# Tuning an antibody Fv against a TonB-dependent receptor plug domain-containing protein

An arginine on a target helix stands out at this site: the starting antibody meets it with a salt bridge, side-chain packing and hydrogen bonds to its backbone. The target is a TonB-dependent receptor plug domain-containing protein from a Gemmatimonadota bacterium, possibly just one domain of it. All structures and binding outcomes here are computed rather than measured.

Target: MLTRAHSHLLVAAVLLATGCASSGESGPRRSRDVITSEELMEVPHSTVFDAVRALRPRWLQPRNMGSLRSQVQQTPRVYVDGQFRGDLVELSRYAPNEVEEIRYMNASDATTRFGTNHVAGAIIVTTRRR

Starting Fv: VH: EVQLLESGGGLVQPGGSLRLSCAASGFTFSESAMSWVRQAPGKGLEWVSAILVSGDRTYYADSVKGRFTISRDNSKNTLYLQMNSLRAEDTAVYYCVKEDYWVINLDLVYGLSWGRGTTVTVSS VL: QSVLTQPPSVSEAPGQRVTIACSGSSSNIGRDYVSWYQQLPGKAPTLLIYYNNKRASGVSDRFSGSKSGTSASLAISGLQSEDEADYYCAAYDIGKNGWVFGGGTKVTVL

HC and LC mark the antibody's heavy and light chains, each numbered sequentially. Residues without a chain label belong to the target, including that arginine, Arg93.

## 1. HC R57S + LC I94V + LC N97K

HC Arg57, in CDR-H2, pairs with Glu98, rests against Tyr94 and hydrogen-bonds to the Arg93 backbone. In CDR-L3, LC Ile94 grazes Ser46 and Thr47, while LC Asn97 has no consistent partner.

Computed binding drops sharply from the start, and no reliable pose emerges. Losing the arginine's contacts may contribute, but the light-chain mutations could equally be responsible.

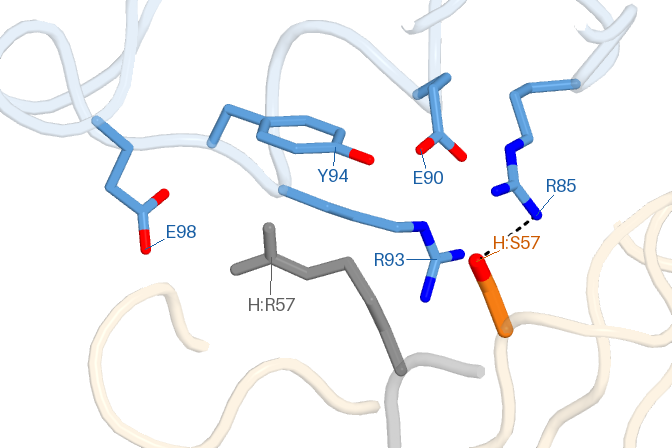
HC R57S with Arg85, Arg93, Tyr94 and Glu98, showing the old side chain in gray, the new in orange and target residues in blue. In every panel, a dashed line is a polar contact in that particular model; only those that persist from model to model count as bonds in the text.

## 2. HC Y110W + LC I94V + LC N97K

The same light-chain pair now accompanies a larger ring in CDR-H3, where HC Tyr110 lies against Val89 and hydrogen-bonds to Ser92.

This candidate ranks far worse than the start and cannot be placed confidently. Tryptophan gives up the tyrosine hydroxyl, though the recurring light-chain pair is also a suspect.

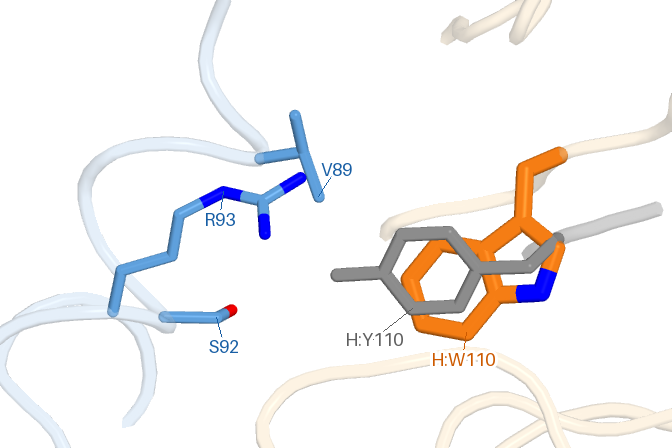
HC Y110W beside Val89, Ser92 and Arg93.

## 3. HC Y110W + LC D32N + LC I94V

The tryptophan facing Val89 and Ser92 and the valine near Ser46 come with a CDR-L1 mutation. It neutralizes LC Asp32, which makes no lasting contact.

Predicted binding is weaker than the starting design's. With the pose uncertain, contacts offer no explanation.

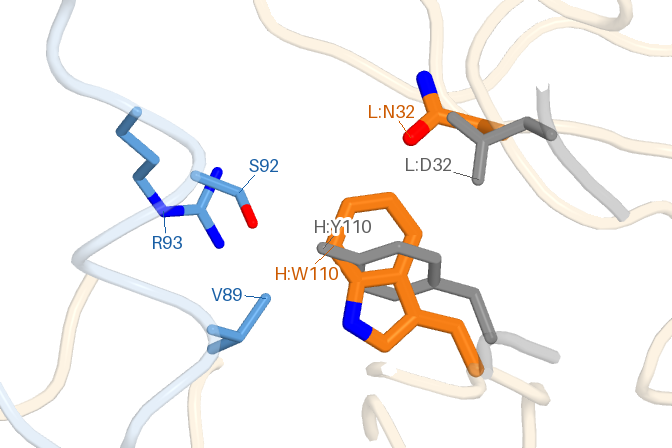
HC Y110W + LC D32N with Val89, Ser92 and Arg93.

## 4. HC L106P + HC L108I + LC R31K

HC Leu106 nestles among Arg53, Pro57, Leu60 and Gln61, with a backbone hydrogen bond to Arg53. HC Leu108 covers the hydrophobic patch of Phe49, Leu88 and Val89. LC Arg31 forms a salt bridge with Asp50.

The combination is computed to be strongly unfavorable and yields no dependable pose. Proline and β-branched isoleucine both restrict the backbone, so they may distort CDR-H3.

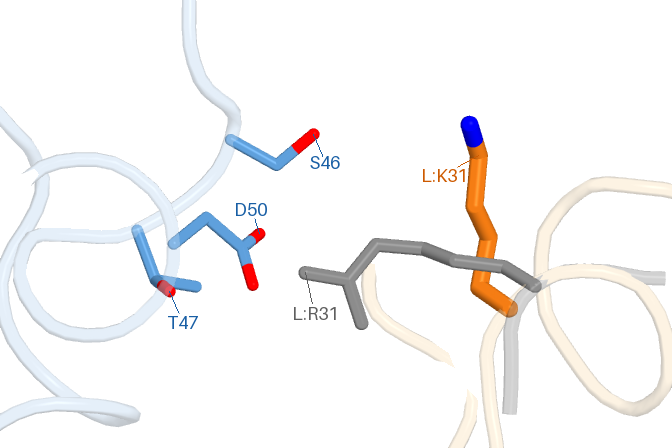
LC R31K, laid onto the earlier design's pose, with Ser46, Thr47 and Asp50.

## 5. HC L108V + HC Y110K + LC Y92E

HC Leu108 is shortened over the hydrophobic patch. Charged residues replace HC Tyr110, against Val89, and LC Tyr92, against Arg93.

Computed binding goes down steeply, leaving the pose unresolved. Stripping away nonpolar packing probably costs more than a glutamate near Arg93 could repay.

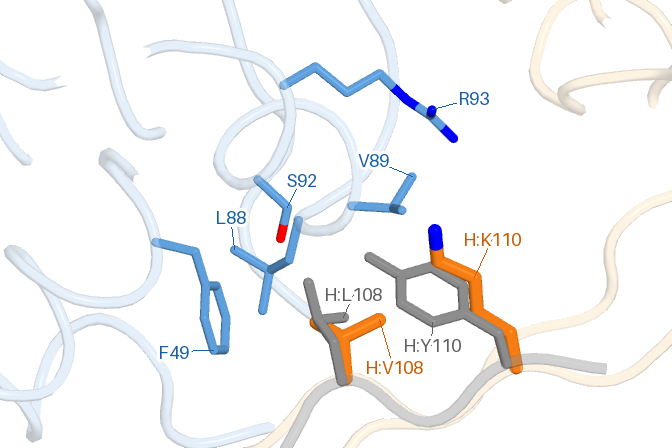
HC L108V + HC Y110K with Phe49, Leu88, Val89, Ser92 and Arg93.

## 6. HC Y110W + LC N97K

Tryptophan replaces the tyrosine touching Val89 and Ser92, and the unengaged LC Asn97 becomes lysine.

The pair is predicted to be very harmful, with no trustworthy pose. LC Ile94 is intact here, so its mutation cannot be the only source of trouble.

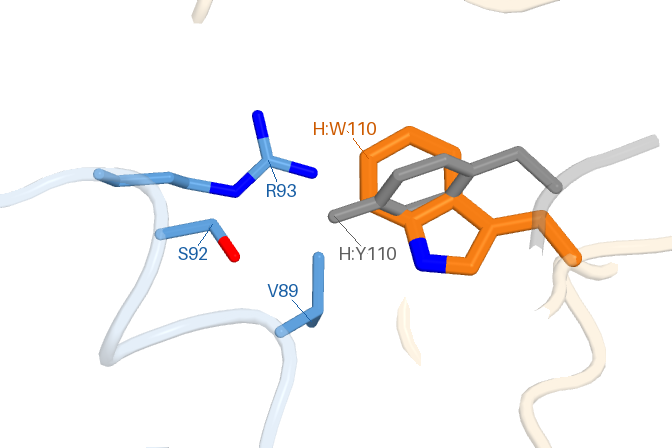
HC Y110W near Val89, Ser92 and Arg93.

## 7. LC I94V + LC N97K

Only CDR-L3 changes, at the isoleucine brushing Ser46 and Thr47 and the asparagine without a partner.

The candidate ranks far worse, and the start remains the best design so far. No convincing pose appears, and the sparse original contacts do not explain the loss. Since this pair suffices for a large drop, candidates 1 and 2 say little about their heavy-chain mutations.

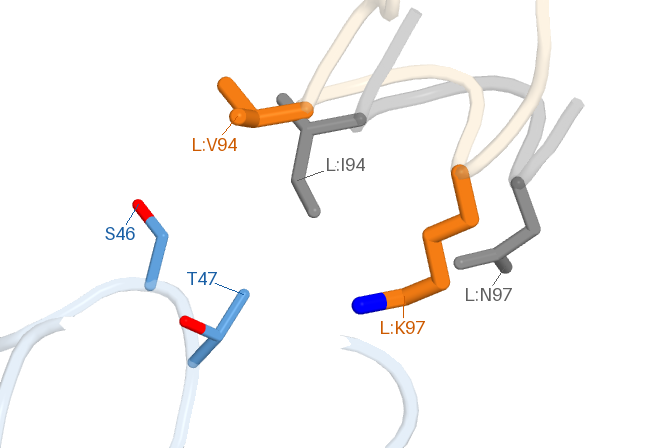
LC I94V + LC N97K with Ser46 and Thr47.

## 8. HC Y110W + LC D32N + LC N97K

The tyrosine on Val89 and Ser92 changes together with LC Asp32 and LC Asn97, neither of which steadily touches the target.

Predicted binding is stronger, and all three mutations carry forward. The pose shifts: HC Trp110 spreads over Val89, Ser92 and Arg93, and LC Asn32 hydrogen-bonds to the Ser92 backbone. LC Lys97 bonds to the Arg93 backbone and pairs with Glu98. Elsewhere, HC Val103 gains Leu88, HC Glu31 and HC Val53 lose packing, and HC Arg57 leaves the Arg93 backbone to sit beside Arg85.

LC D32N is the only difference from candidate 6, so it is decisive in this background. A plausible reason is that asparagine can donate a hydrogen bond to a backbone carbonyl that aspartate would repel. Candidate 3 shows that the benefit depends on the accompanying mutations.

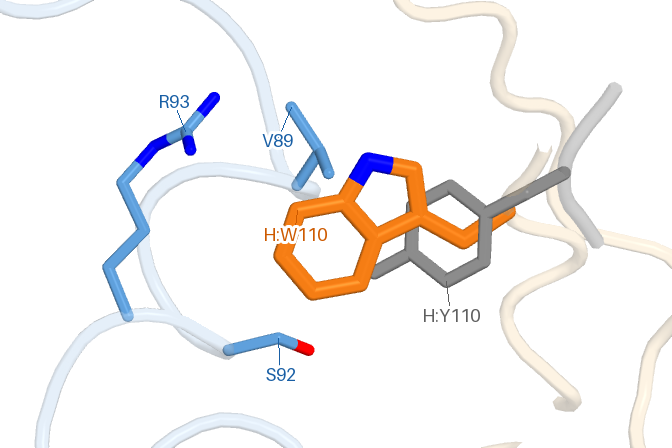
HC Y110W alongside Val89, Ser92 and Arg93.

## 9. HC A33D + HC W102T + LC N32R

HC Ala33 just reaches Arg93, HC Trp102 has no regular contact, and LC Asn32 holds the Ser92 backbone.

Against candidate 8, computed binding falls a long way, and the placement becomes unreliable. Arginine may be too long for the asparagine's spot and may repel Arg93, although either heavy-chain mutation could also disturb its loop.

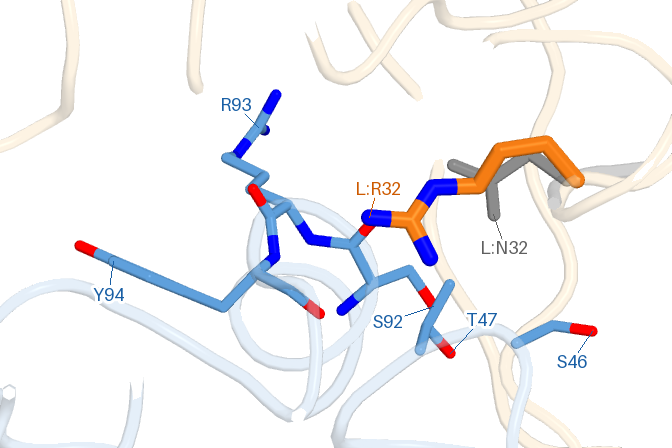
LC N32R, laid onto the earlier design's pose, with Ser46, Thr47, Ser92, Arg93 and Tyr94.

## 10. HC S32Y + HC D107R

HC Ser32, in CDR-H1, has no stable partner. HC Asp107 forms a salt bridge with Arg53, and the mutation reverses its charge.

The pair ranks better than candidate 8 and joins the best design so far. HC Tyr32 stays unengaged, HC Arg107 only skims Phe49 and Arg53, and HC Ser54 loses its hydrogen bond to Arg85. These contacts do not explain the gain, but the Arg53 salt bridge appears dispensable.

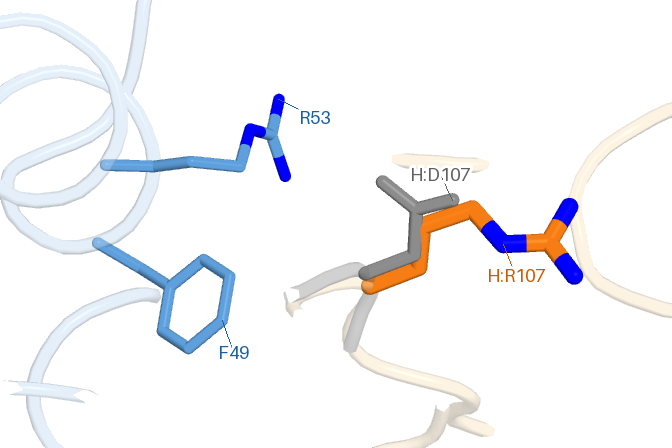
HC D107R with Phe49 and Arg53.

## 11. HC W110Y + LC K97N

Two positions revert to their starting residues: HC Trp110, covering Val89, Ser92 and Arg93, and LC Lys97, linking the Arg93 backbone and Glu98.

Predicted binding is much weaker than for candidate 10, with no settled pose. The shifted arrangement probably relies on one or both side chains.

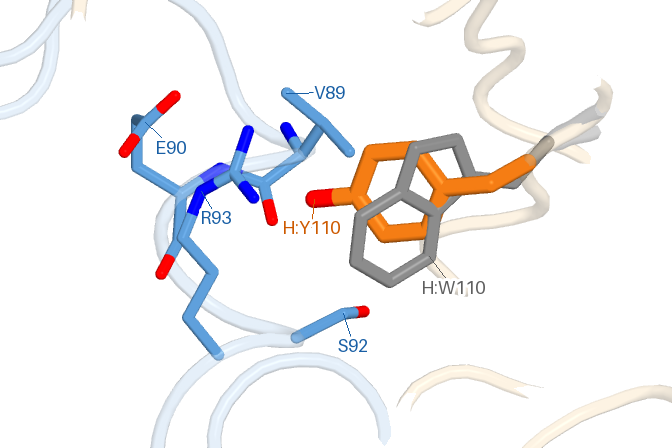
HC W110Y, laid onto the earlier design's pose, with Val89, Glu90, Ser92 and Arg93.

## 12. HC D56H + HC R57E + HC L106E

HC Asp56 pairs with Arg85, while HC Arg57 brings a like charge close to it. HC Leu106 leans on Arg53, Leu60 and Gln61.

This set is computed to be highly unfavorable. HC Glu57 gains a salt bridge to Arg85, but HC His56 gives one up and merely grazes Gln83. HC Glu106 keeps the backbone bond to Arg53 without the leucine's packing, and LC Tyr33 loses a hydrogen bond to Asp50. As the salt bridge only moves, the lost packing is a likely contributor.

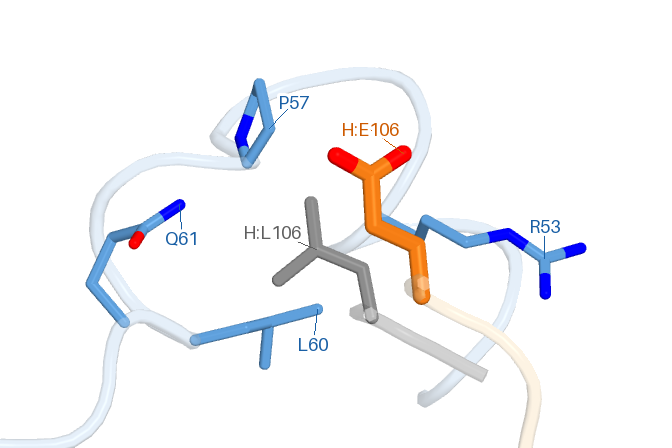
HC L106E with Arg53, Pro57, Leu60 and Gln61.

## 13. HC R107N + HC W110Y

HC Arg107, in light contact with Phe49 and Arg53, becomes neutral. The tryptophan over Val89, Ser92 and Arg93 returns to tyrosine, this time with LC Lys97 retained.

The result ranks far worse than candidate 10 and lacks a credible pose. Together with candidate 11, this suggests the broad indole ring matters, though neither tests the reversion alone.

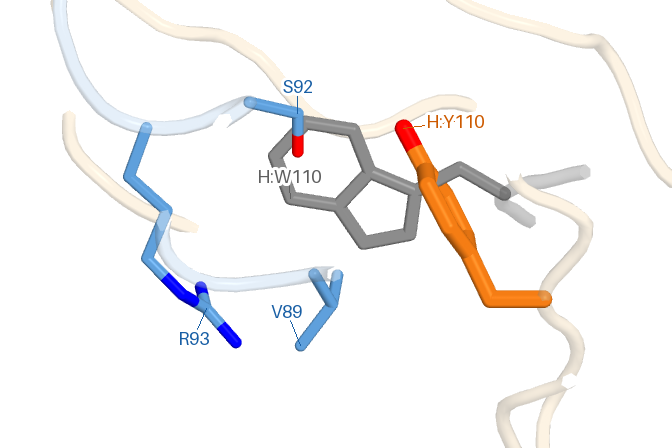
HC W110Y beside Val89, Ser92 and Arg93.

## 14. HC R57S + HC G111Y + LC I94V

HC Arg57 still sits near the positive Arg85, and HC Gly111 has no persistent contact. LC Ile94 now rests on Arg93, Tyr94 and Ala95.

Computed binding goes up from candidate 10, and all three mutations are kept. HC Ser57 hydrogen-bonds to Arg85, LC Val94 retains Arg93 and Tyr94, and HC Tyr111 finds no steady partner. LC Lys97 adds packing against Tyr94, while HC Asp56 loses Arg85 and LC Tyr33 loses Asp50.

Relief of charge repulsion is a plausible reason, though no mutation is isolated. HC R57S and LC I94V also appear in candidate 1, but in the starting pose those positions have different partners.

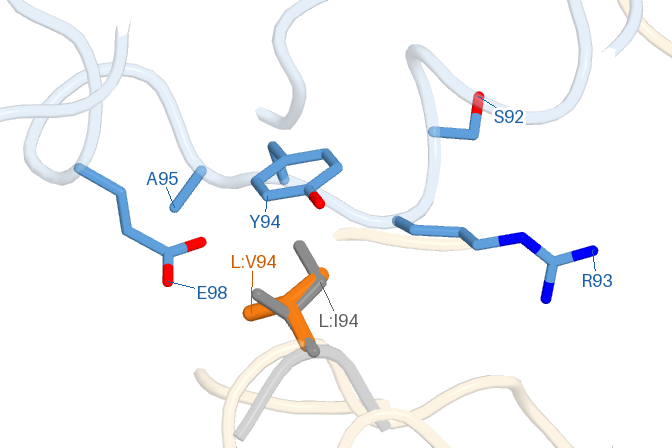
LC I94V, with the old binder laid onto the new pose, near Arg93, Tyr94 and Ala95.

## The resulting design

Candidate 14 is the overall best, ranking far better than the start, with a confidently predicted interface. It carries HC S32Y + R57S + D107R + Y110W + G111Y and LC D32N + I94V + N97K.

Final Fv: VH: EVQLLESGGGLVQPGGSLRLSCAASGFTFSEYAMSWVRQAPGKGLEWVSAILVSGDSTYYADSVKGRFTISRDNSKNTLYLQMNSLRAEDTAVYYCVKEDYWVINLRLVWYLSWGRGTTVTVSS VL: QSVLTQPPSVSEAPGQRVTIACSGSSSNIGRNYVSWYQQLPGKAPTLLIYYNNKRASGVSDRFSGSKSGTSASLAISGLQSEDEADYYCAAYDVGKKGWVFGGGTKVTVL

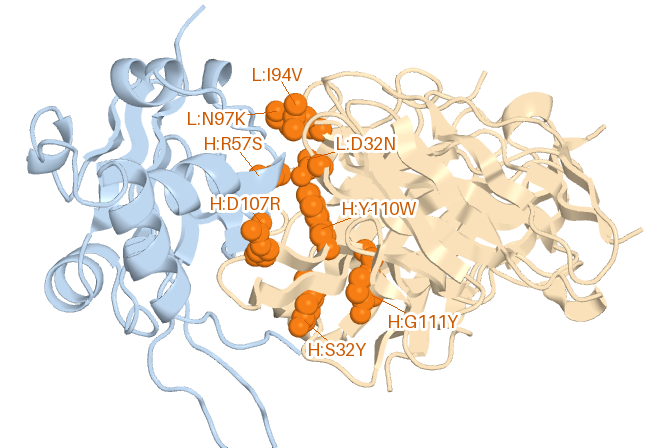
The final complex, with the target in pale blue, the binder in pale orange and side chains that differ from the start as orange spheres.

## What this target wants

The predictions favor surrounding Arg93, with an acid at HC 99, aromatics at HC 110 and LC 92, and aliphatic side chains at HC 52 and LC 94. They favor tryptophan at HC 110 as part of a set, with a neutral hydrogen-bond donor at LC 32 for the Ser92 backbone and lysine at LC 97 for Glu98.

In CDR-H3, the models keep HC Tyr101 on Asp87 and Val89, and nonpolar side chains at HC 103, 106 and 108 over Phe49, Leu60, Leu88 and Val89. Beside Arg85, a small polar residue at HC 57 appears suitable.

The predictions argue against combinations that put charge or proline at HC 106, β-branching at HC 108, lysine at HC 110 or arginine at LC 32. They also disfavor splitting up HC Trp110, LC Asn32 and LC Lys97: every candidate carrying only part of that set ranks worse than its parent.